# Mutating a minibinder against a LAGLIDADG homing endonuclease domain

The binder covered a stretch of β-sheet and its flanking loops on the target, a homing endonuclease LAGLIDADG domain-containing protein. This surface was rich in arginine, tyrosine and glutamine. All structures and binding effects described here were inferred by computation, not observed.

Target sequence: MDDFKLGFLLGLLVGEGHFGGDGRQPQITLRMHARHRRLFEWLTQNVPGSRLYGPYTHGGRNYYQWMLRGESLRKILPLLDALPIAEISPVTYARYEKMKADYGLSSERKTKKPENISKETPKTHSAPPAEDDNPAPNRPNLR

Starting binder, 63 residues: PPPPRYRVQKFDDDDDPGRYGMLIPEEDAPDDEPYHMDQLPPGYRYVQDPNDPNAYYVVPIAA

Modelled complex:
């Protein structure tokens, strides 16, 4: 995927992107008015493994949904990680990182090995604990 | 093999406007069409998986 396509996709995600999932796997989606059909056709042709669904009429809105998930989403993650998303849009960056954390895709370096099985078993999270708790990853200064 | 399974789509802000989620086909059946949970095709209903509250089957109503 070349730099233009990746930058164009990032711009759309900053403006219209949703970072979410289905409770088991993450999903990146764009929902825009059905008048943007050609934009979505271009995205589907240029972002491998992405799919276009719709159009839908719901809540008085008429829109397409473009979706990236599964293997194709995992393949684009390193490309997105290399982009200066946090500098361009801190809000988008936070949403992107949250999606990755929710589905166990964050770099271990960032999450500091939660290695310690001994006493941290009780994570107080009602959120899905997607991380393995091979935690030995104490809060240590991680390497 | 069970009928096709769908999962409720969630965004990071959780409650999408309208509160009714979309059912997205699981990745092994990507050609199936997503549905808004309040707009299933006529003659169909959804049944929640008892072991996974985020998973549903879309099944025909008895003809």
């Amino acid at each position: 995927m070349d730099d233009f396509k990746l930058g164009f996709l990032l711009g759309l995600l900053v403006g219209e992107g949703h970072f979410g999932g289905d409770g088991r796997q993450p999903q990146i989606t764009l929902r825009m008015h059905a008048r943007h059909r050609r934009l979505f056709e271009w995205l589907t042709q240029n972002v491998p493994g992405s799919r276009l669904y719709g159009p839908y009429t719901h809540g008085g809105r008429n829109y397409y949904q473009w979706m990236l998930r599964g293997e194709s989403l995992r393949k684009i993650l390193p490309l997105l990680d290399a982009l200066p998303i946090a500098e361009i849009s801190p809000v988008t960056y936070a949403r992107y990182e949250k999606m990755k954390a929710d589905y166990g895709l964050s770099s271990e370096r960032k999450t500091k090995k939660p290695e310690n099985i001994s006493k941290e078993t009780p994570k107080t999270h009602s959120a899905p604990p997607a991380e393995d708790d091979n935690p030995a990853p104490n809060r240590p200064n991680l390497r | 093999p069970p009928p096709p399974r769908y999962r409720v789509q969630k965004f990071d802000d959780d409650d999408d406007p309208g509160r009714y989620g979309m059912l997205i086909p699981e990745e092994d059946a990507p050609d199936d069409e997503p549905y808004h949970m309040d707009q299933l095709p006529p003659g169909y209903r959804y049944v929640q998986d008892p072991n996974d509250p985020n998973a549903y089957y879309v099944v025909p109503i008895a003809a």

At the start, the binder's first strand lay by target Asp22 and Arg31, its second reached target Tyr56, Met67 and Arg69, and the following loop covered target Tyr53 and His58. Each mutant was made from, and compared with, the best design so far, called the template. Mutations always refer to the binder.

## Mutant 1

With p.Glu33Met + p.His36Thr + p.Asp52Ala, predicted association with the target deteriorated sharply. Binder Glu33 had hydrogen-bonded to target Tyr56 and the Gly54 backbone, while binder His36 had rested against target Tyr56 and His58 and bonded to Tyr63. Binder Asp52 had formed a salt bridge with target Arg24. Losing two carboxylates and a ring plausibly broke these contacts, but the mutant could not be placed reliably.

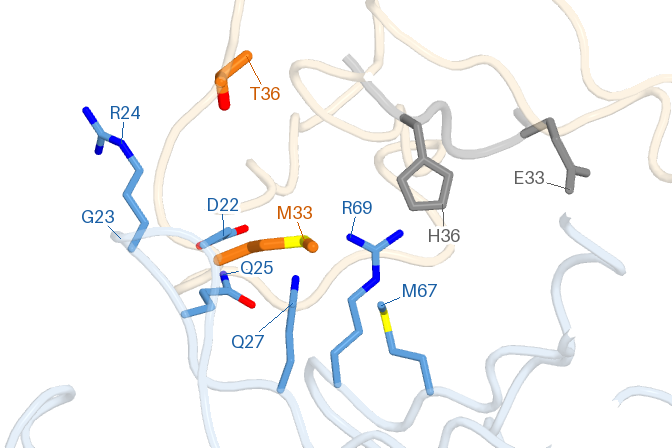
Mutations p.Glu33Met + p.His36Thr laid onto the template's pose, with old side chains gray, new ones orange and target residues, including Asp22, Arg24 and Arg69, blue. Each close-up shows one of several predicted models, with close polar atoms joined by dashes; the discussion ignores those that don't recur across predictions.

## Mutant 2

When p.Gln9Asn + p.Glu33Val + p.His36Gln was tried, binding dropped, per the model. Binder Gln9 had hydrogen-bonded to target Arg31 and Gln65, which the shorter asparagine might not reach. Valine could not supply the side-chain hydrogen bonds of binder Glu33, and glutamine lacked the ring of His36. No dependable pose emerged to distinguish these possibilities.

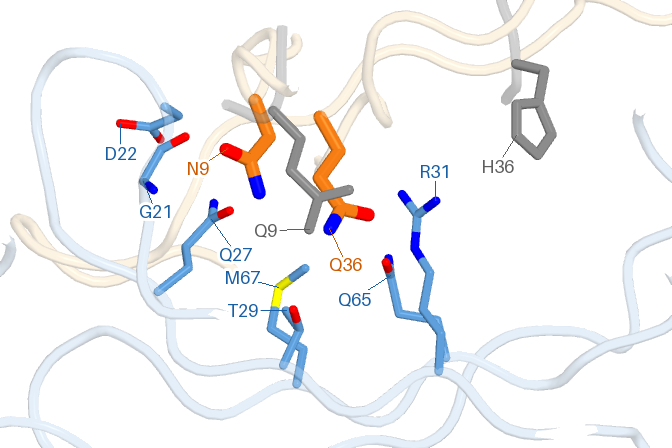
Mutations p.His36Gln + p.Gln9Asn on the template's pose, with target Gln27, Arg31 and Gln65.

## Mutant 3

The effect of p.Arg7Tyr + p.Gln9Phe + p.Lys10His was to lower predicted affinity greatly. Binder Arg7 had held target Asp22 by a salt bridge and a hydrogen bond to its backbone, and binder Lys10 had paired backbones with target Gly21. The new contacts were uncertain, but bulky rings probably suited this polar edge poorly.

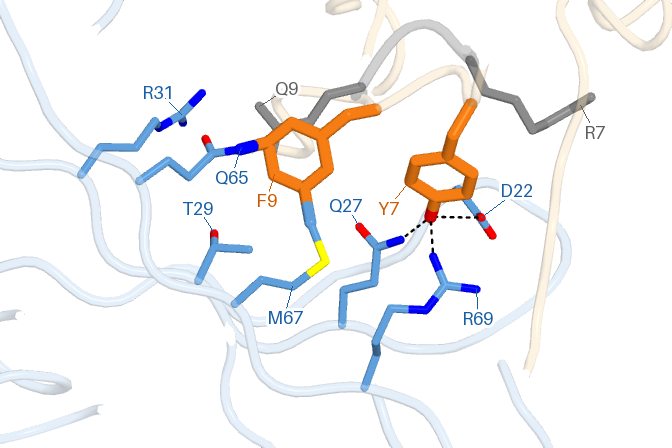
Mutations p.Gln9Phe + p.Arg7Tyr with target Asp22, Arg31 and Gln65.

## Mutant 4

In the p.Phe11Gln + p.Glu33Phe + p.His36Gln mutant, modelled binding was far weaker than in the template. Binder Phe11 had lain against target His18 and Arg31, whose flat groups make good partners for an aromatic ring. Removing rings at both 11 and 36 may have loosened two separate patches, although no trustworthy pose confirmed it.

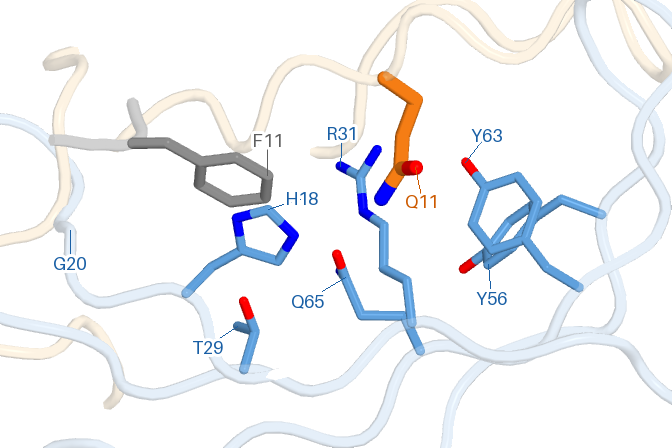
Mutation p.Phe11Gln on the template's pose, with target His18, Thr29 and Arg31.

## Mutant 5

In the presence of p.Asp12Glu + p.Met22Glu + p.Pro30Met, computed binding appeared greatly diminished. Binder Asp12 had contacted target Phe19 and Arg95, binder Met22 had leaned on target Tyr56, and binder Pro30 had met target Arg51 and Tyr53. The mutant's placement was unresolved. A charge at a packing site, or a loop freed from proline's constraint, could have contributed.

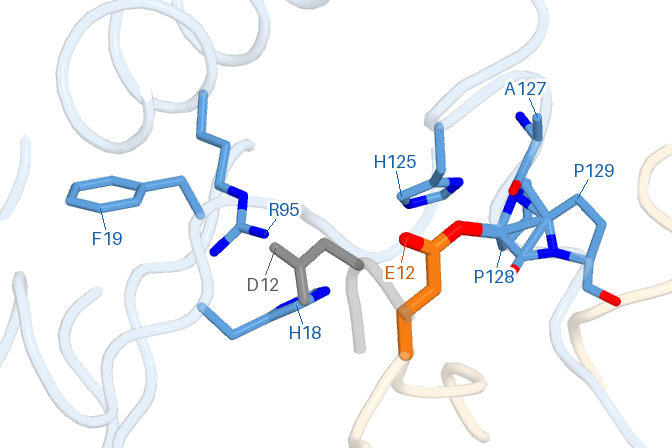
Mutation p.Asp12Glu with target His18, Phe19 and Arg95.

## Mutant 6

Scoring p.Met22Tyr + p.Pro25Ile + p.Glu27Trp suggested much poorer predicted binding. The backbone of binder Pro25 had hydrogen-bonded to target Arg69, while binder Glu27 had touched that arginine and bonded to target Gln25. Three larger side chains may have crowded the second strand's approach, but the model settled on no convincing arrangement.

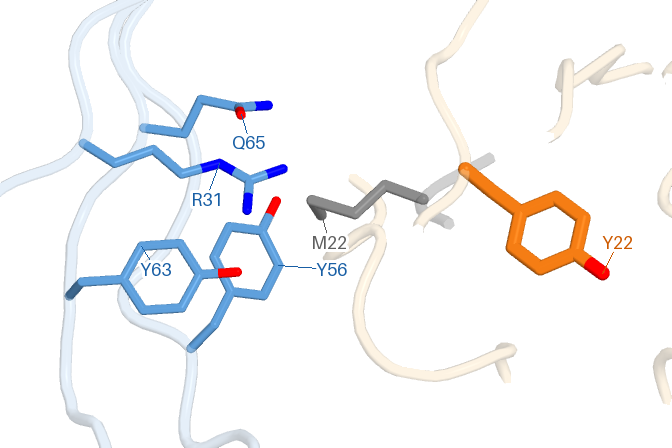
Mutation p.Met22Tyr on the template's pose, with target Tyr56, Tyr63 and Gln65.

## Mutant 7

With p.Ile24Thr, predicted association improved, and this mutant became the template. Isoleucine had packed against target Met67; threonine instead hydrogen-bonded to target Gln27. Its hydroxyl apparently suited this partly polar spot, while its branched shape remained suitable for a strand. As the pose shifted, binder Gln9 also bonded to target Gln27, and binder Asp28 gained salt bridges with target Arg51 and Arg69. Binder Asp52 lost its bridge to target Arg24.

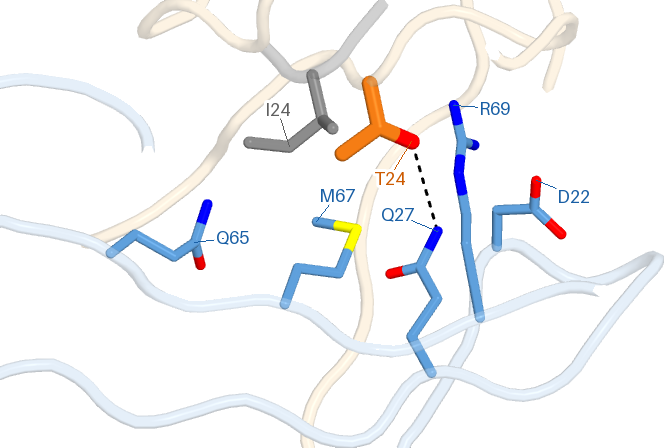
Mutation p.Ile24Thr with target Gln27 and Met67.

## Mutant 8

On trying p.Val8Tyr + p.Glu33Gln + p.Arg45Thr, the model indicated that binding rose, and all three were carried forward. Local contacts explained little: position 8 only grazed the target, 33 lay against target Tyr53 before and after, and 45 had no lasting contact. The binder moved, however. Its Gln9 exchanged a hydrogen bond with target Arg31 for one to the Gly21 backbone and packing against Asp22, and its Thr24 settled on target Met67. Binder Lys10 and Asp12 lost their backbone pairings.

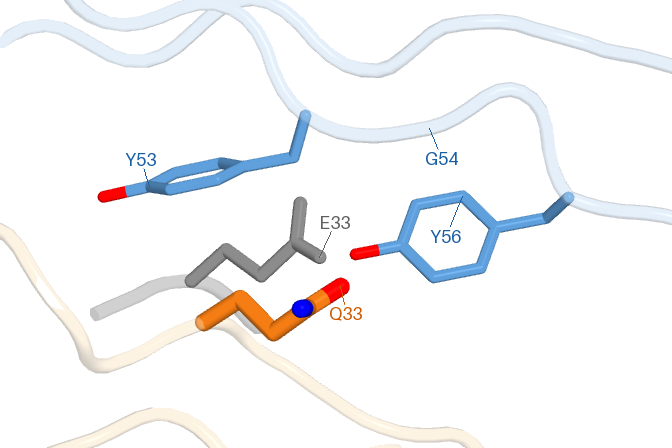
Mutation p.Glu33Gln with target Tyr53, Gly54 and Tyr56.

## Mutant 9

What p.Gln9Phe + p.Gly18Asn + p.Arg19Pro did was lower expected affinity steeply. Binder Gly18 and Arg19 had made little or no contact, whereas Gln9 had hydrogen-bonded to target Gly21 and Gln27. A phenylalanine side chain could make neither bond, though the loop mutations might also have strained the backbone. The bound geometry remained uncertain.

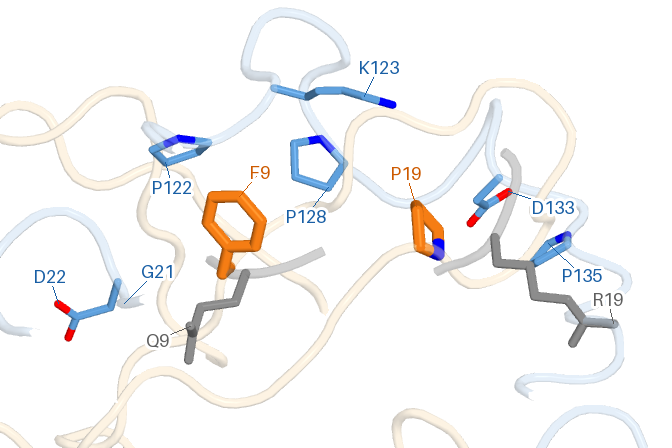
Mutations p.Gln9Phe + p.Arg19Pro on the template's pose, with target Gly21, Asp22 and Pro135.

## Mutant 10

In the p.Arg19His + p.Pro25Tyr + p.Glu27Tyr mutant, the predicted hold on the target was much weaker than the template's. Binder Arg19 and Glu27 had only brushed the surface, but Pro25 had kept its backbone bond to target Arg69. As in mutant 6, replacing 25 and 27 with larger residues accompanied the loss of a reliable pose, perhaps because proline had helped orient that backbone.

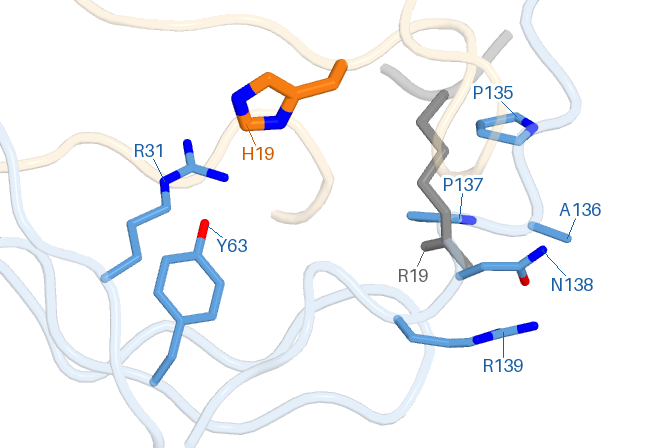
Mutation p.Arg19His on the template's pose, with target Pro135 and Ala136.

## Mutant 11

In the presence of p.Asp12Pro, modelled binding appeared severely diminished. Aspartate had skimmed target His18, while proline made only glancing contact with target Phe19 and Lys98, and the binder adopted a different pose. Such light contacts hardly explained the loss. Proline's restricted backbone may have redirected the loop in this particular template.

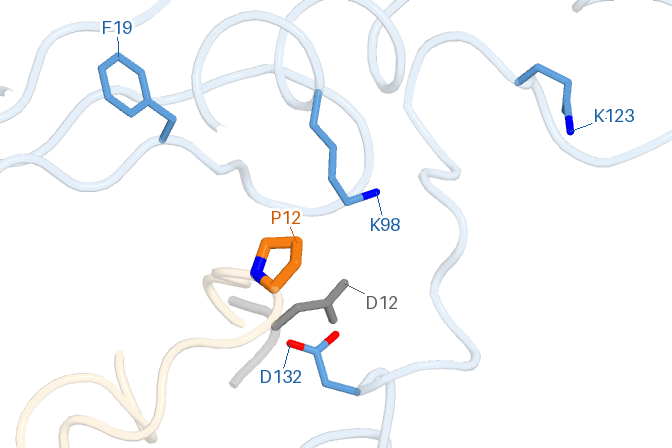
Mutation p.Asp12Pro with target Phe19 and Lys98.

## Mutant 12

Evaluating p.Arg19Lys + p.Asp28Pro + p.Tyr46Leu suggested far poorer computed binding. Position 28 went from light contact with target Arg51, Tyr53 and Arg69 to packing against Arg69, while binder Lys19 and Leu46 had no persistent partners. In the shifted pose, binder Asp32 engaged target Tyr53 and Arg69, and binder Gln33 left Tyr53. These exchanges did not readily explain so large a drop.

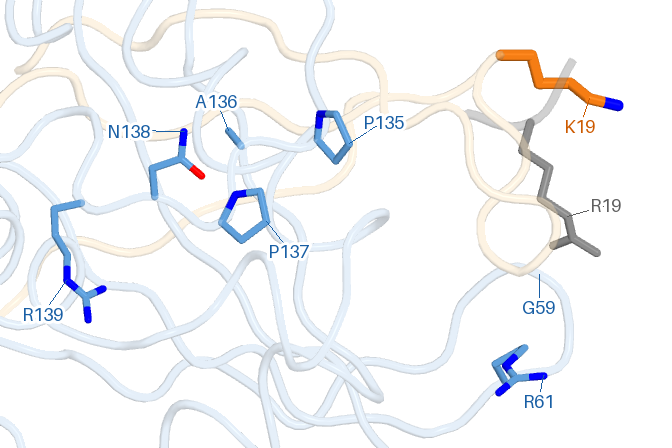
Mutation p.Arg19Lys with target Gly59, Pro135 and Ala136.

## Mutant 13

With p.Asp12Pro + p.Asp16Gly + p.Ala29Asp, predicted association improved, giving a new template. Binder Pro12 sat against target His18, which aspartate had only skimmed. Position 16 stayed clear of the target, and 29 gave up a backbone hydrogen bond to target Arg51. The pose adjusted, bringing binder Asp13 against target Arg61 and binder Pro30 against target Arg51. Since the same proline had fared badly alone, its effect seemed to depend on one or both accompanying mutations. Glycine may have given the loop the freedom to accommodate it.

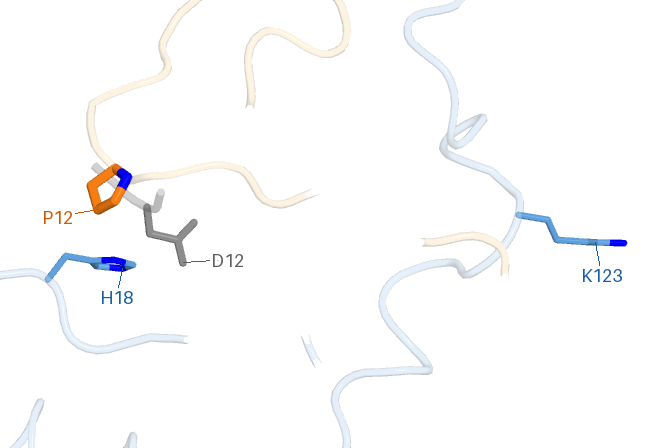
Mutation p.Asp12Pro with target His18 and Lys123.

## Mutant 14

When p.Arg7Met + p.Gln9Asn + p.Asp52Lys was tried, binding fell heavily, per the model. Binder Arg7 and Gln9 had hydrogen-bonded to the target backbone at Asp22 and Gly21, respectively. Methionine had no side-chain donor, asparagine had less reach, and lysine could have put positive charge near target Arg24. Without a credible pose, these remained inferences.

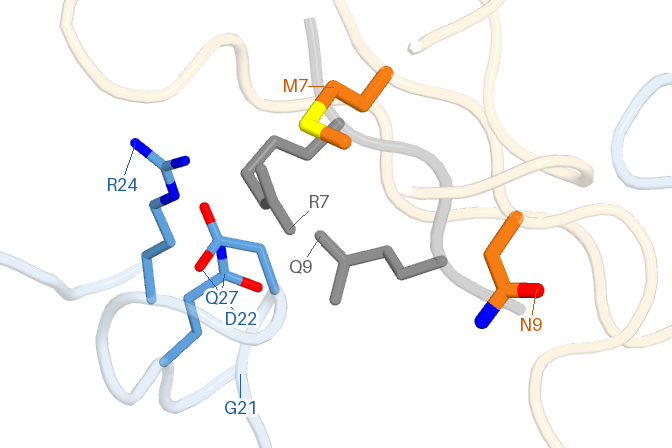
Mutations p.Gln9Asn + p.Arg7Met on the template's pose, with target Gly21, Asp22 and Arg24.

## Mutant 15

The effect of p.Pro12Ser was to lower predicted affinity. Serine lost proline's packing against target His18 and merely grazed Arg31. The pose shifted, breaking salt bridges from binder Asp13 and Asp14 to target Arg61 and Arg31, respectively. In this template, proline probably both supplied a contact and positioned its acidic neighbours.

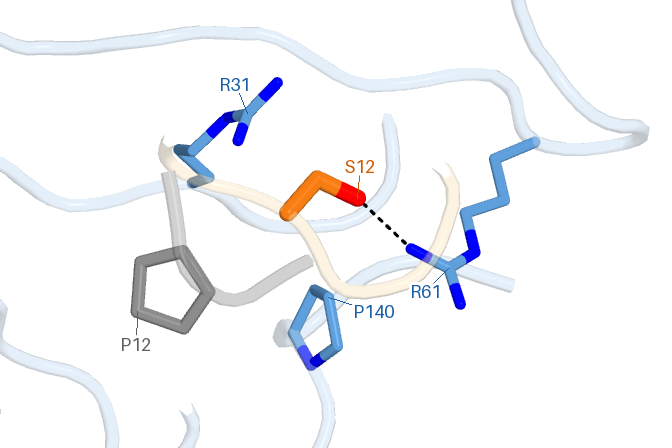
Mutation p.Pro12Ser, with the template laid onto the new pose, and target Arg31 and Arg61.

## Mutant 16

In the p.Met22Gly mutant, expected binding was far weaker than in the template. Methionine had rested on target Tyr56, and without it the binder could not be positioned with confidence. Glycine offered no side chain to cover the ring and tends to destabilize strands, so packing, the binder's own structure or both may have suffered.

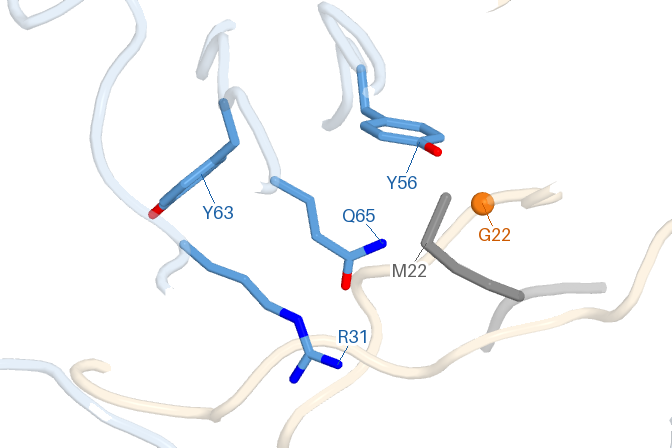
Mutation p.Met22Gly with target Tyr56 and Tyr63.

## Mutant 17

In the presence of p.Arg5Gln + p.Gln9Arg + p.Tyr46Met, computed binding appeared much reduced. Binder Gln5 removed a like charge near target Arg24, and position 46 remained off the interface. Binder Arg9 bonded to the target Asp22 backbone in place of Gly21 and Gln27. The longer side chain may have displaced binder Arg7, which lost its hold on target Asp22 and Arg24 as the pose moved.

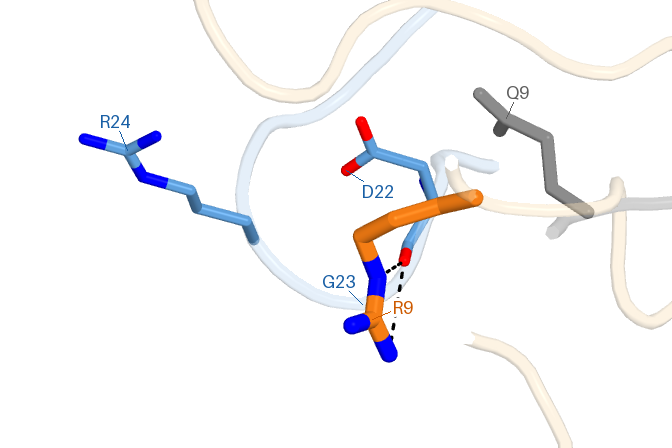
Mutation p.Gln9Arg, with the template laid onto the new pose, and target Asp22, Gly23 and Arg24.

## Mutant 18

Scoring p.Phe11Ser + p.Asp13Trp + p.Gln33Thr pointed to much poorer predicted binding. Position 11 traded packing across target His18, Thr29 and Arg31 for a hydrogen bond to Arg31. Binder Trp13 lay against that arginine, giving up aspartate's salt bridge with target Arg61. Binder Thr33 scarcely reached target Tyr53, and in the shifted pose binder Asp38 no longer packed against target His58. The losses apparently outweighed the new contacts.

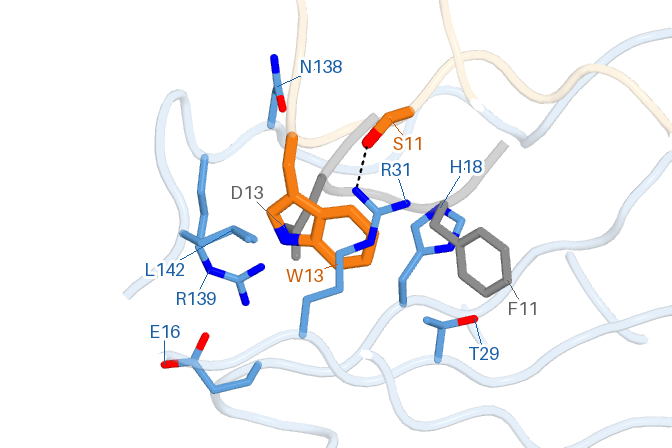
Mutations p.Asp13Trp + p.Phe11Ser with target His18, Thr29 and Arg31.

## Mutant 19

With p.Tyr20Gln + p.Glu26His + p.Met37Thr, modelled association deteriorated greatly. Binder Tyr20 and Met37 had covered target His58 and Pro129, respectively, and the backbone of binder Glu26 had bonded to target Gln25. Smaller polar residues at 20 and 37 plausibly gave up useful packing, but no firm pose was available to check.

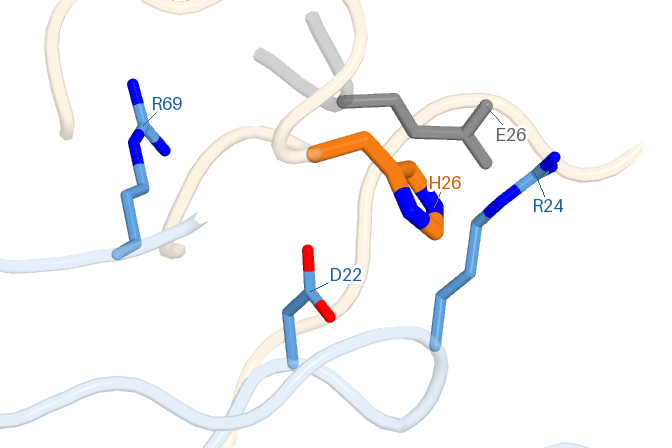
Mutation p.Glu26His with target Asp22, Arg24 and Arg69.

## The best design and what this target wants

Mutant 13 was the best design, with predicted binding far better than the start. It carried p.Val8Tyr + p.Asp12Pro + p.Asp16Gly + p.Ile24Thr + p.Ala29Asp + p.Glu33Gln + p.Arg45Thr.

Final sequence: PPPPRYRYQKFPDDDGPGRYGMLTPEEDDPDDQPYHMDQLPPGYTYVQDPNDPNAYYVVPIAA

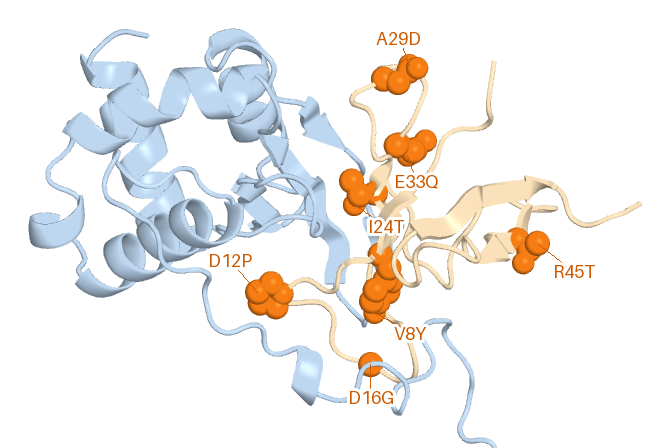
The whole final complex, with the target pale blue, the binder pale orange and side chains that differ from the start as orange spheres.

The predictions favored hydrogen-bonding side chains of suitable length, binder Arg7 and Gln9, along the target's Gly21 and Asp22 backbone. They favored aromatic or hydrophobic cover for the target's rings: binder Phe11 on target His18, binder Met22 on target Tyr56, and binder Tyr20 and His36 on target His58. Threonine was preferred to isoleucine at 24, beside target Gln27 and Met67. The acidic binder residues Asp13, Asp14 and Asp28 complemented target Arg61, Arg31 and Arg51, respectively. Proline at 12 was favored only in the design that also carried Gly16 and Asp29.

The predictions disfavored removing the side chain at 22. They also disfavored combinations that shortened or enlarged Gln9, put polar residues in place of the rings at 11, 20 or 36, or added bulk at 25 and 27. Only positions 12, 22 and 24 were mutated singly, so the other preferences rested on grouped mutations and modelled contacts.